Biochemist: The target is a DUF4219 domain-containing protein from Solanum verrucosum: MASPLNQQRSQSSTRPPLLDGQFYRYWKIRMRDYLMAEDIEVWNVICKGHYVPTMEVKDGEVTRVISKTRQQYSDSDRPLVQKNHKAMKLLKCGLSVNEYDLISSCESAKEIWDLLRITYEGSEAIRKSKLDLFIT

The starting design is a 64-residue minibinder: SRRLRRALEVIREMVKSVSSGSSSFYNNKDKLEQAKEDLKYLIERGSDTAKAAYRAADKLLELV

A model of the two together, with the target as the first chain:
Amino acid sequence: MASPLNQQRSQSSTRPPLLDGQFYRYWKIRMRDYLMAEDIEVWNVICKGHYVPTMEVKDGEVTRVISKTRQQYSDSDRPLVQKNHKAMKLLKCGLSVNEYDLISSCESAKEIWDLLRITYEGSEAIRKSKLDLFIT
Amino acid sequence: SRRLRRALEVIREMVKSVSSGSSSFYNNKDKLEQAKEDLKYLIERGSDTAKAAYRAADKLLELV
């Protein structure tokens, strides 16, 4: 293979790494390192899923939990919701048009990350992930 | 296009099921096969996005 580093753009400290479809595993490591250095809570959202603000409502004696509308967000909700948006923005900045379109319907950074991983690493990565959950 | 949107929605739903550990992704084989046919139509018409989506669908089918 021709040297992949000669074809990839040098990453600056201010920009996310760019995904070249040939070099997904390299991009994955660099993007993770970039995101952790930028904001560890952004990386946590990618790994664990986004925060969804909820509220309790009473229906007689029954208490139900529903998702808040944006107008119902508290001051503590807003920064947590923004972590997912920041994570999605940073991931998208590293994608070509084709990957951007591929992930365009995703609603969370975790969905984007997982879809890209499946696309480029396949089912083996998914099986290993499931097994780790059951073993530990 | 409508074909692409439908296929991407199926793929997204499958990824969500797999990522959450839900066993419901095993019931999506027919949906994924239909999505692959839609994507194949688009690939023949030069869609690079459909090529990437087809790869994802193919990999997801390995789980079912």

Where do they meet?

Structural biologist: The binder's first and third helices lie against a mostly helical stretch of the target, N98 to R127. It offers hydrophobic L102, L115 and I118, several acidic side chains, and a loop from S104 to E107. All structures and binding effects here are computed predictions, not measurements.

Biochemist: What do the binder mutations L8Y and L60Y do?

Structural biologist: They are predicted to destabilize the complex greatly. Originally, L8 in helix 1 rests against target L102, and L60 in helix 3 against target I118. The variant cannot be placed reliably. Tyrosine may be too bulky at either position, or both.

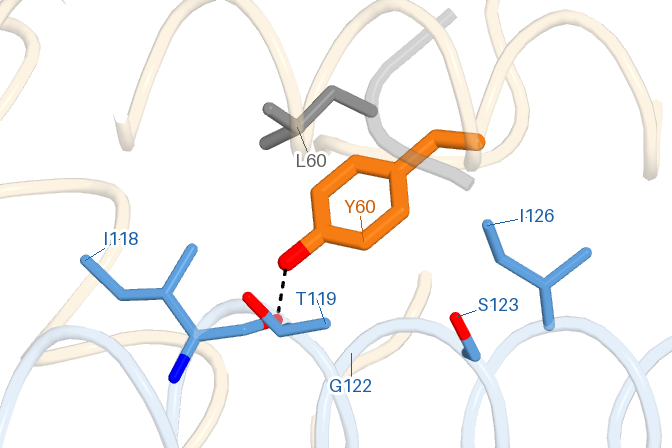
L60Y near target I118, T119 and I126, with the old side chain gray, the new one orange and target residues blue. These views use one predicted model apiece and draw its polar contacts as dashes; the discussion ignores those that don't recur across predictions.

Biochemist: And V15I with D48H?

Structural biologist: Predicted binding is essentially unchanged. In helix 1, isoleucine keeps valine's contacts with target D114 and L115 but loses I118. In helix 3, residue 48 only grazes target N98 either way.

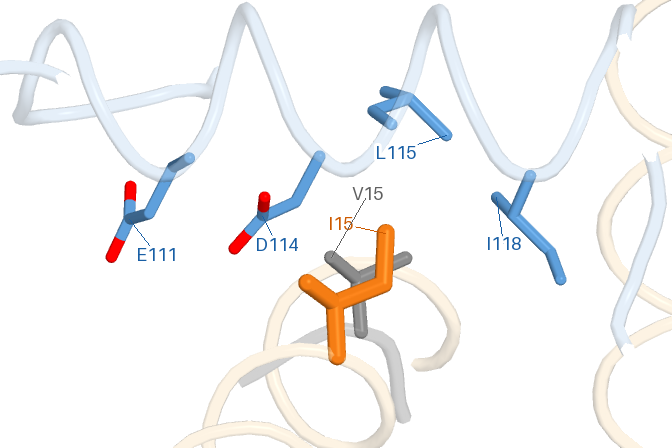
V15I beside target D114, L115 and I118.

Biochemist: What about V15A?

Structural biologist: Predicted affinity holds about level. Alanine just brushes target L115 and I118, while binder S19 adds contact with target D114. Valine's fuller packing seems dispensable.

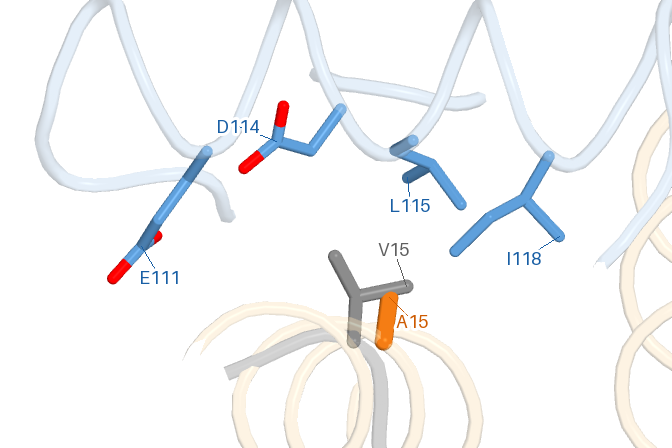
V15A beside target D114, L115 and I118.

Biochemist: How does K59E fare?

Structural biologist: It outperforms the start in silico and becomes the running best. The helix 3 lysine lay against target G122. Glutamate keeps that contact, adds I118, and hydrogen-bonds to the backbone and side chain of S123. Unlike lysine, it can accept hydrogen bonds, which probably helps here.

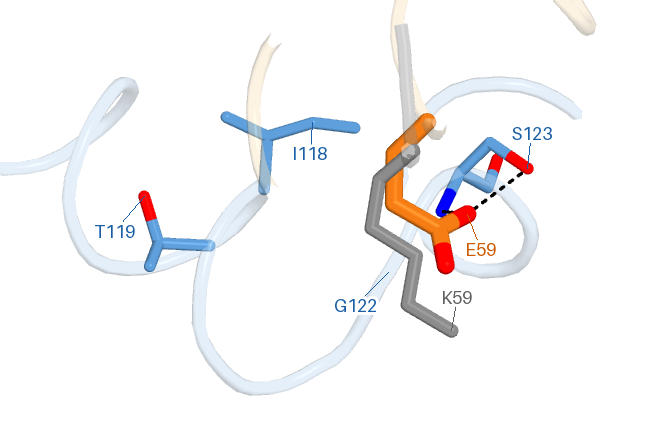
K59E near target I118, G122 and S123.

Biochemist: The next step pairs E9D with E59L.

Structural biologist: That is a large predicted loss, leaving no dependable binding geometry. Leucine cannot make glutamate's hydrogen bonds to target S123, a plausible cause. But the mutation in helix 1 also shortens E9, which touched target S105, so the blame cannot be assigned.

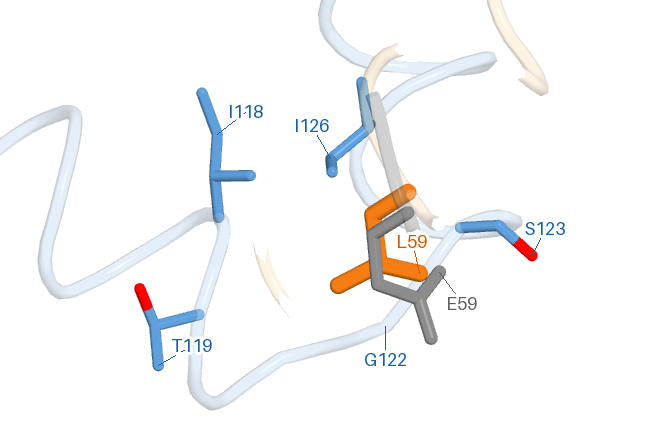
E59L near target I118, G122 and S123.

Biochemist: What happens with R12A?

Structural biologist: Predicted affinity falls sharply. From helix 1, R12 lies along target S105 and C106 and forms salt bridges with E107 and E111. Alanine has neither the reach nor the charge, and the binder's placement becomes uncertain. This lone mutation suggests that the arginine is an anchor.

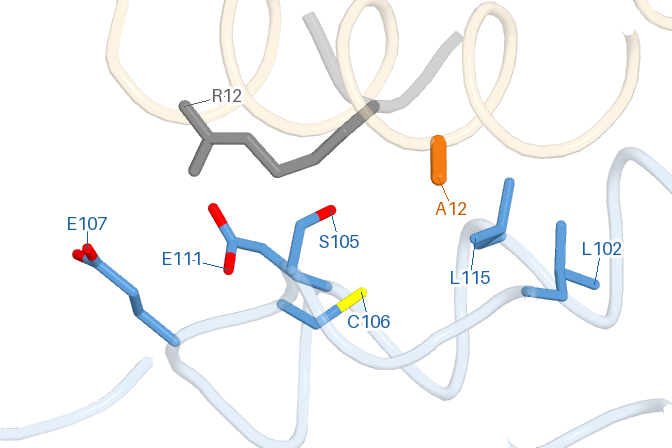
R12A facing target S105, C106, E107 and E111.

Biochemist: And V15M with K16E?

Structural biologist: Predicted binding is greatly reduced, and no trustworthy arrangement emerges. V15 sat against target D114 and L115, while K16 skimmed E111. Methionine might crowd the interface, or the new glutamate might be repelled by that acidic patch. This step cannot separate the two.

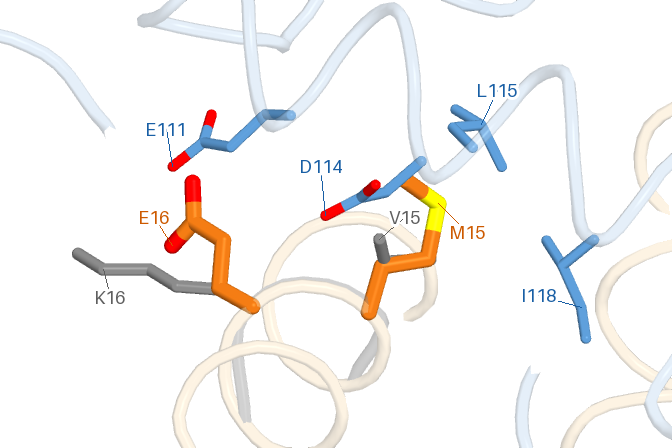
V15M and K16E near target E111, D114 and L115, with the variant laid onto the earlier design's pose.

Biochemist: What does E59N do?

Structural biologist: It is predicted to stabilize the complex, and it is carried forward. Asparagine stays against target I118 and G122 but trades the S123 hydrogen bonds for one to the I118 backbone. Its amide can donate to a carbonyl, which glutamate cannot, and its shorter reach may fit better than lysine's. Elsewhere, binder E62 gains a backbone hydrogen bond with target R127, while binder R55 loses its bond to T119.

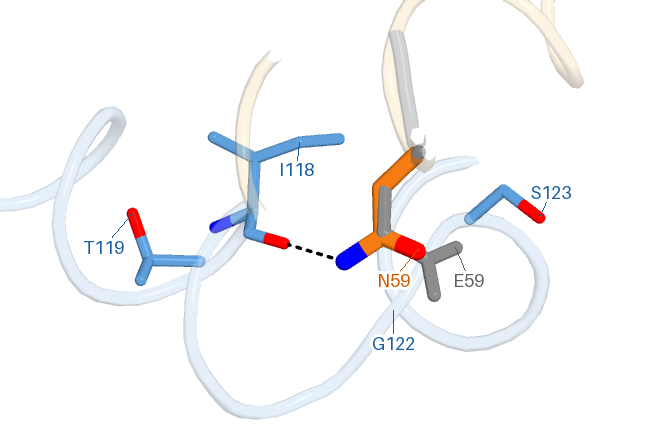
E59N near target I118, G122 and S123.

Biochemist: How about D48Q?

Structural biologist: It performs much like the running best in silico. Glutamine, like aspartate, makes only glancing contact with target N98, so the charge at this peripheral position appears to matter little.

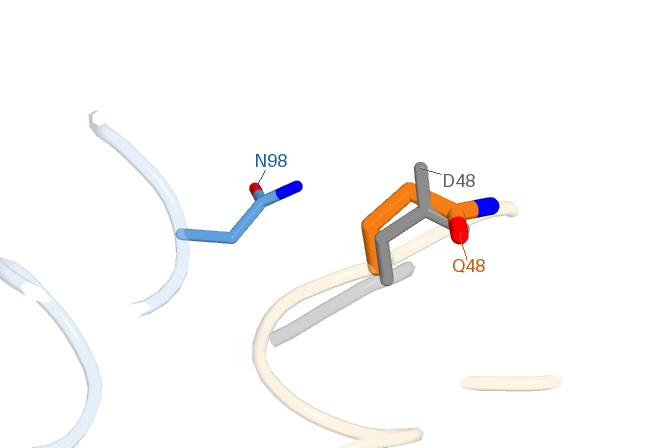
D48Q beside target N98.

Biochemist: And A52H with A56Q?

Structural biologist: Predicted affinity drops steeply. These helix 3 alanines sat against target L102 and T119, respectively. H52 finds no lasting partner, while Q56 touches target D101 and hydrogen-bonds to S104 and S105, far from T119. Binder R12 and V15 also lose contacts. The binder seems to have shifted, perhaps because one or both larger side chains do not fit the original arrangement.

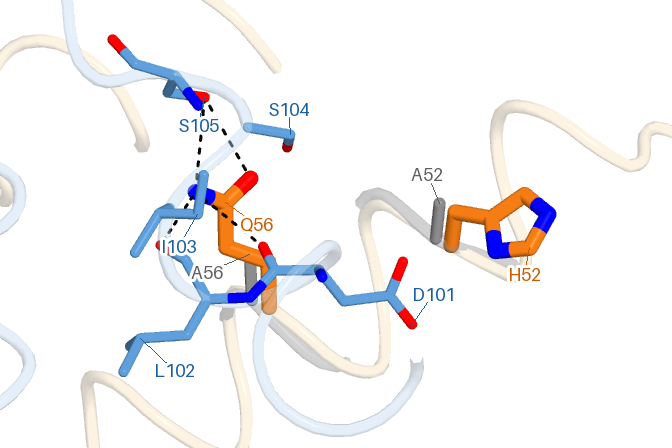
A56Q and A52H near target D101, L102, S104 and S105, with the old binder laid onto the new pose.

Biochemist: What comes of K51R?

Structural biologist: There is no clear predicted gain or loss, so it is not kept. Neither side chain at this helix 3 position engages the target consistently, although binder N59 picks up a hydrogen bond to the target's T119 backbone.

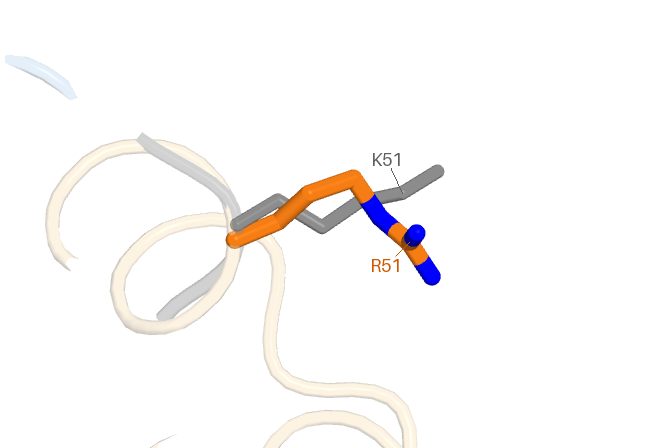
K51R, with no target residue close enough to be drawn.

Biochemist: And K51R together with A52L?

Structural biologist: Predicted binding is improved, and both mutations enter the running best. R51 still has no regular partner. Residue 52 exchanges target L102 for N98, E99 and Y120. Binder R55 now hydrogen-bonds to the backbones of target T119 and Y120, and N59 to that of T119, while binder T49 leaves L102. Since K51R alone was neutral, leucine is the likely contributor, probably by filling space beside the tyrosine ring.

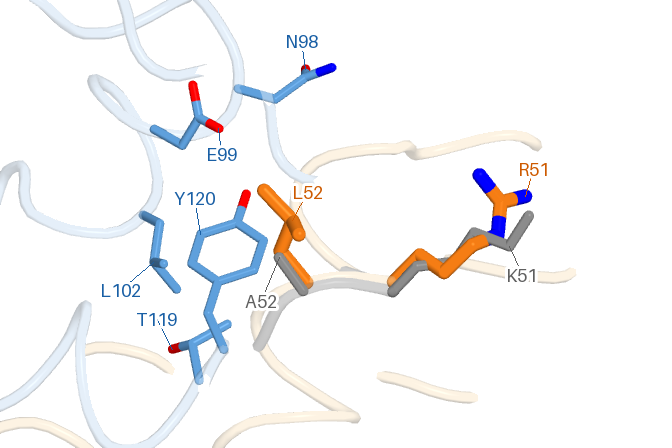
A52L and K51R, shown with target N98, E99, L102 and Y120.

Biochemist: What about D58E?

Structural biologist: Predicted affinity stays about the same. The mutation lengthens an acidic side chain in helix 3, and neither version holds a contact with the target.

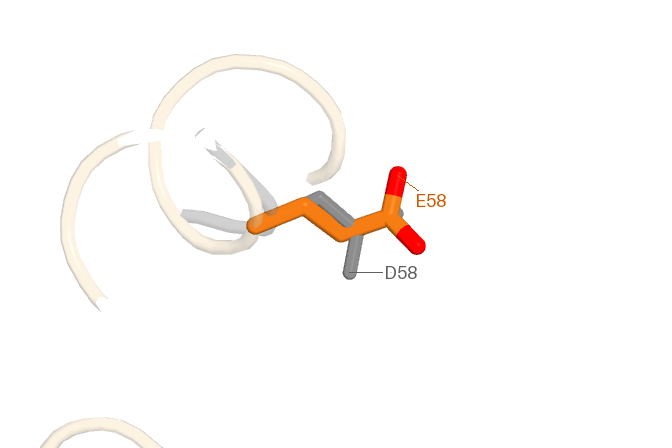
D58E, with no target residue close enough to be drawn.

Biochemist: And E9R with I43V?

Structural biologist: Predicted binding is effectively unchanged. E9 had only a faint contact with target S105, and arginine makes no persistent one. Residue 43, in helix 2, stays out of the interface with either side chain.

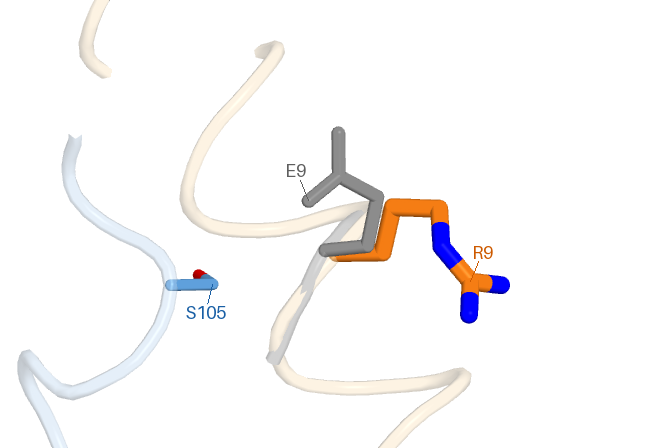
E9R near target S105.

Biochemist: How does R55I fare?

Structural biologist: It roughly matches the running best in silico. Isoleucine still touches target T119 but gives up the Y120 contact and arginine's hydrogen bonds to both backbones. Binder N59 loses its T119 bond too. The contacts do not explain why this costs so little.

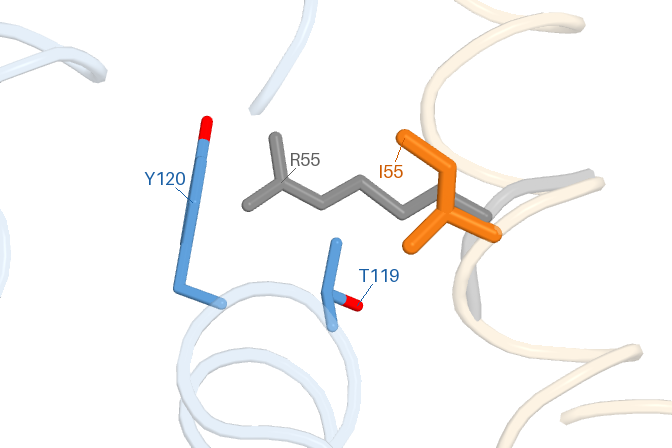
R55I beside target T119 and Y120.

Biochemist: And V18I?

Structural biologist: Predicted affinity hardly moves. The helix 1 valine was only marginally in contact with target I126, and the larger isoleucine gains no steady hold. Binder R12 loses some packing against target E111, without evident cost.

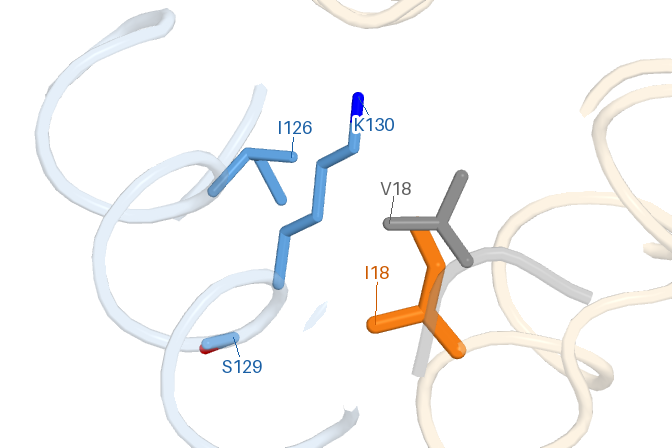
V18I near target I126, S129 and K130.

Biochemist: Which design is best overall?

Structural biologist: The one carrying K51R, A52L and K59N, which far outperforms the start in silico and has a confidently predicted interface: SRRLRRALEVIREMVKSVSSGSSSFYNNKDKLEQAKEDLKYLIERGSDTARLAYRAADNLLELV

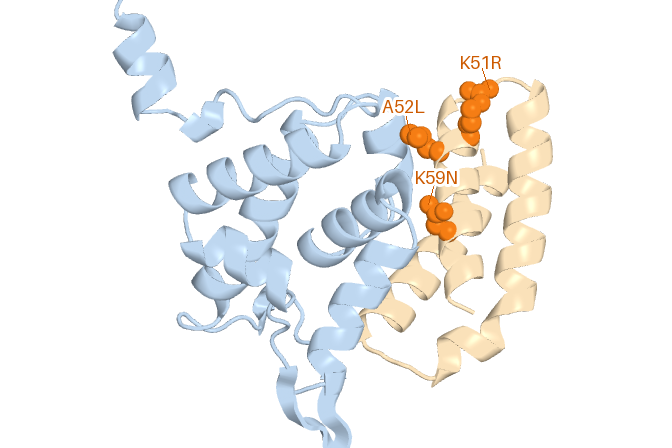
The final complex, with the target pale blue, the binder pale orange and side chains that differ from the start as orange spheres.

Biochemist: So what does this target want from a binder?

Structural biologist: On helix 1, the predictions favor arginine at 12, pairing with target E107 and E111. On helix 3, they favor leucine at 52 beside target Y120, and a compact hydrogen-bonding side chain at 59, where asparagine reaches the target's backbone at I118 and T119.

Around these, binder L8 and L60 cover target L102 and I118, A56 sits close to T119, and K16 lies by E111. Position 15 accepts alanine, valine or isoleucine, and 55 accepts arginine or isoleucine. The mutations tried at 18, 43, 48, 51 and 58 show little predicted effect.

Above all, the predictions argue against trimming R12 to alanine. They also disfavor tyrosines at 8 and 60, aspartate at 9 with leucine at 59, methionine at 15 with glutamate at 16, and histidine at 52 with glutamine at 56, though each of those warnings applies to the pair.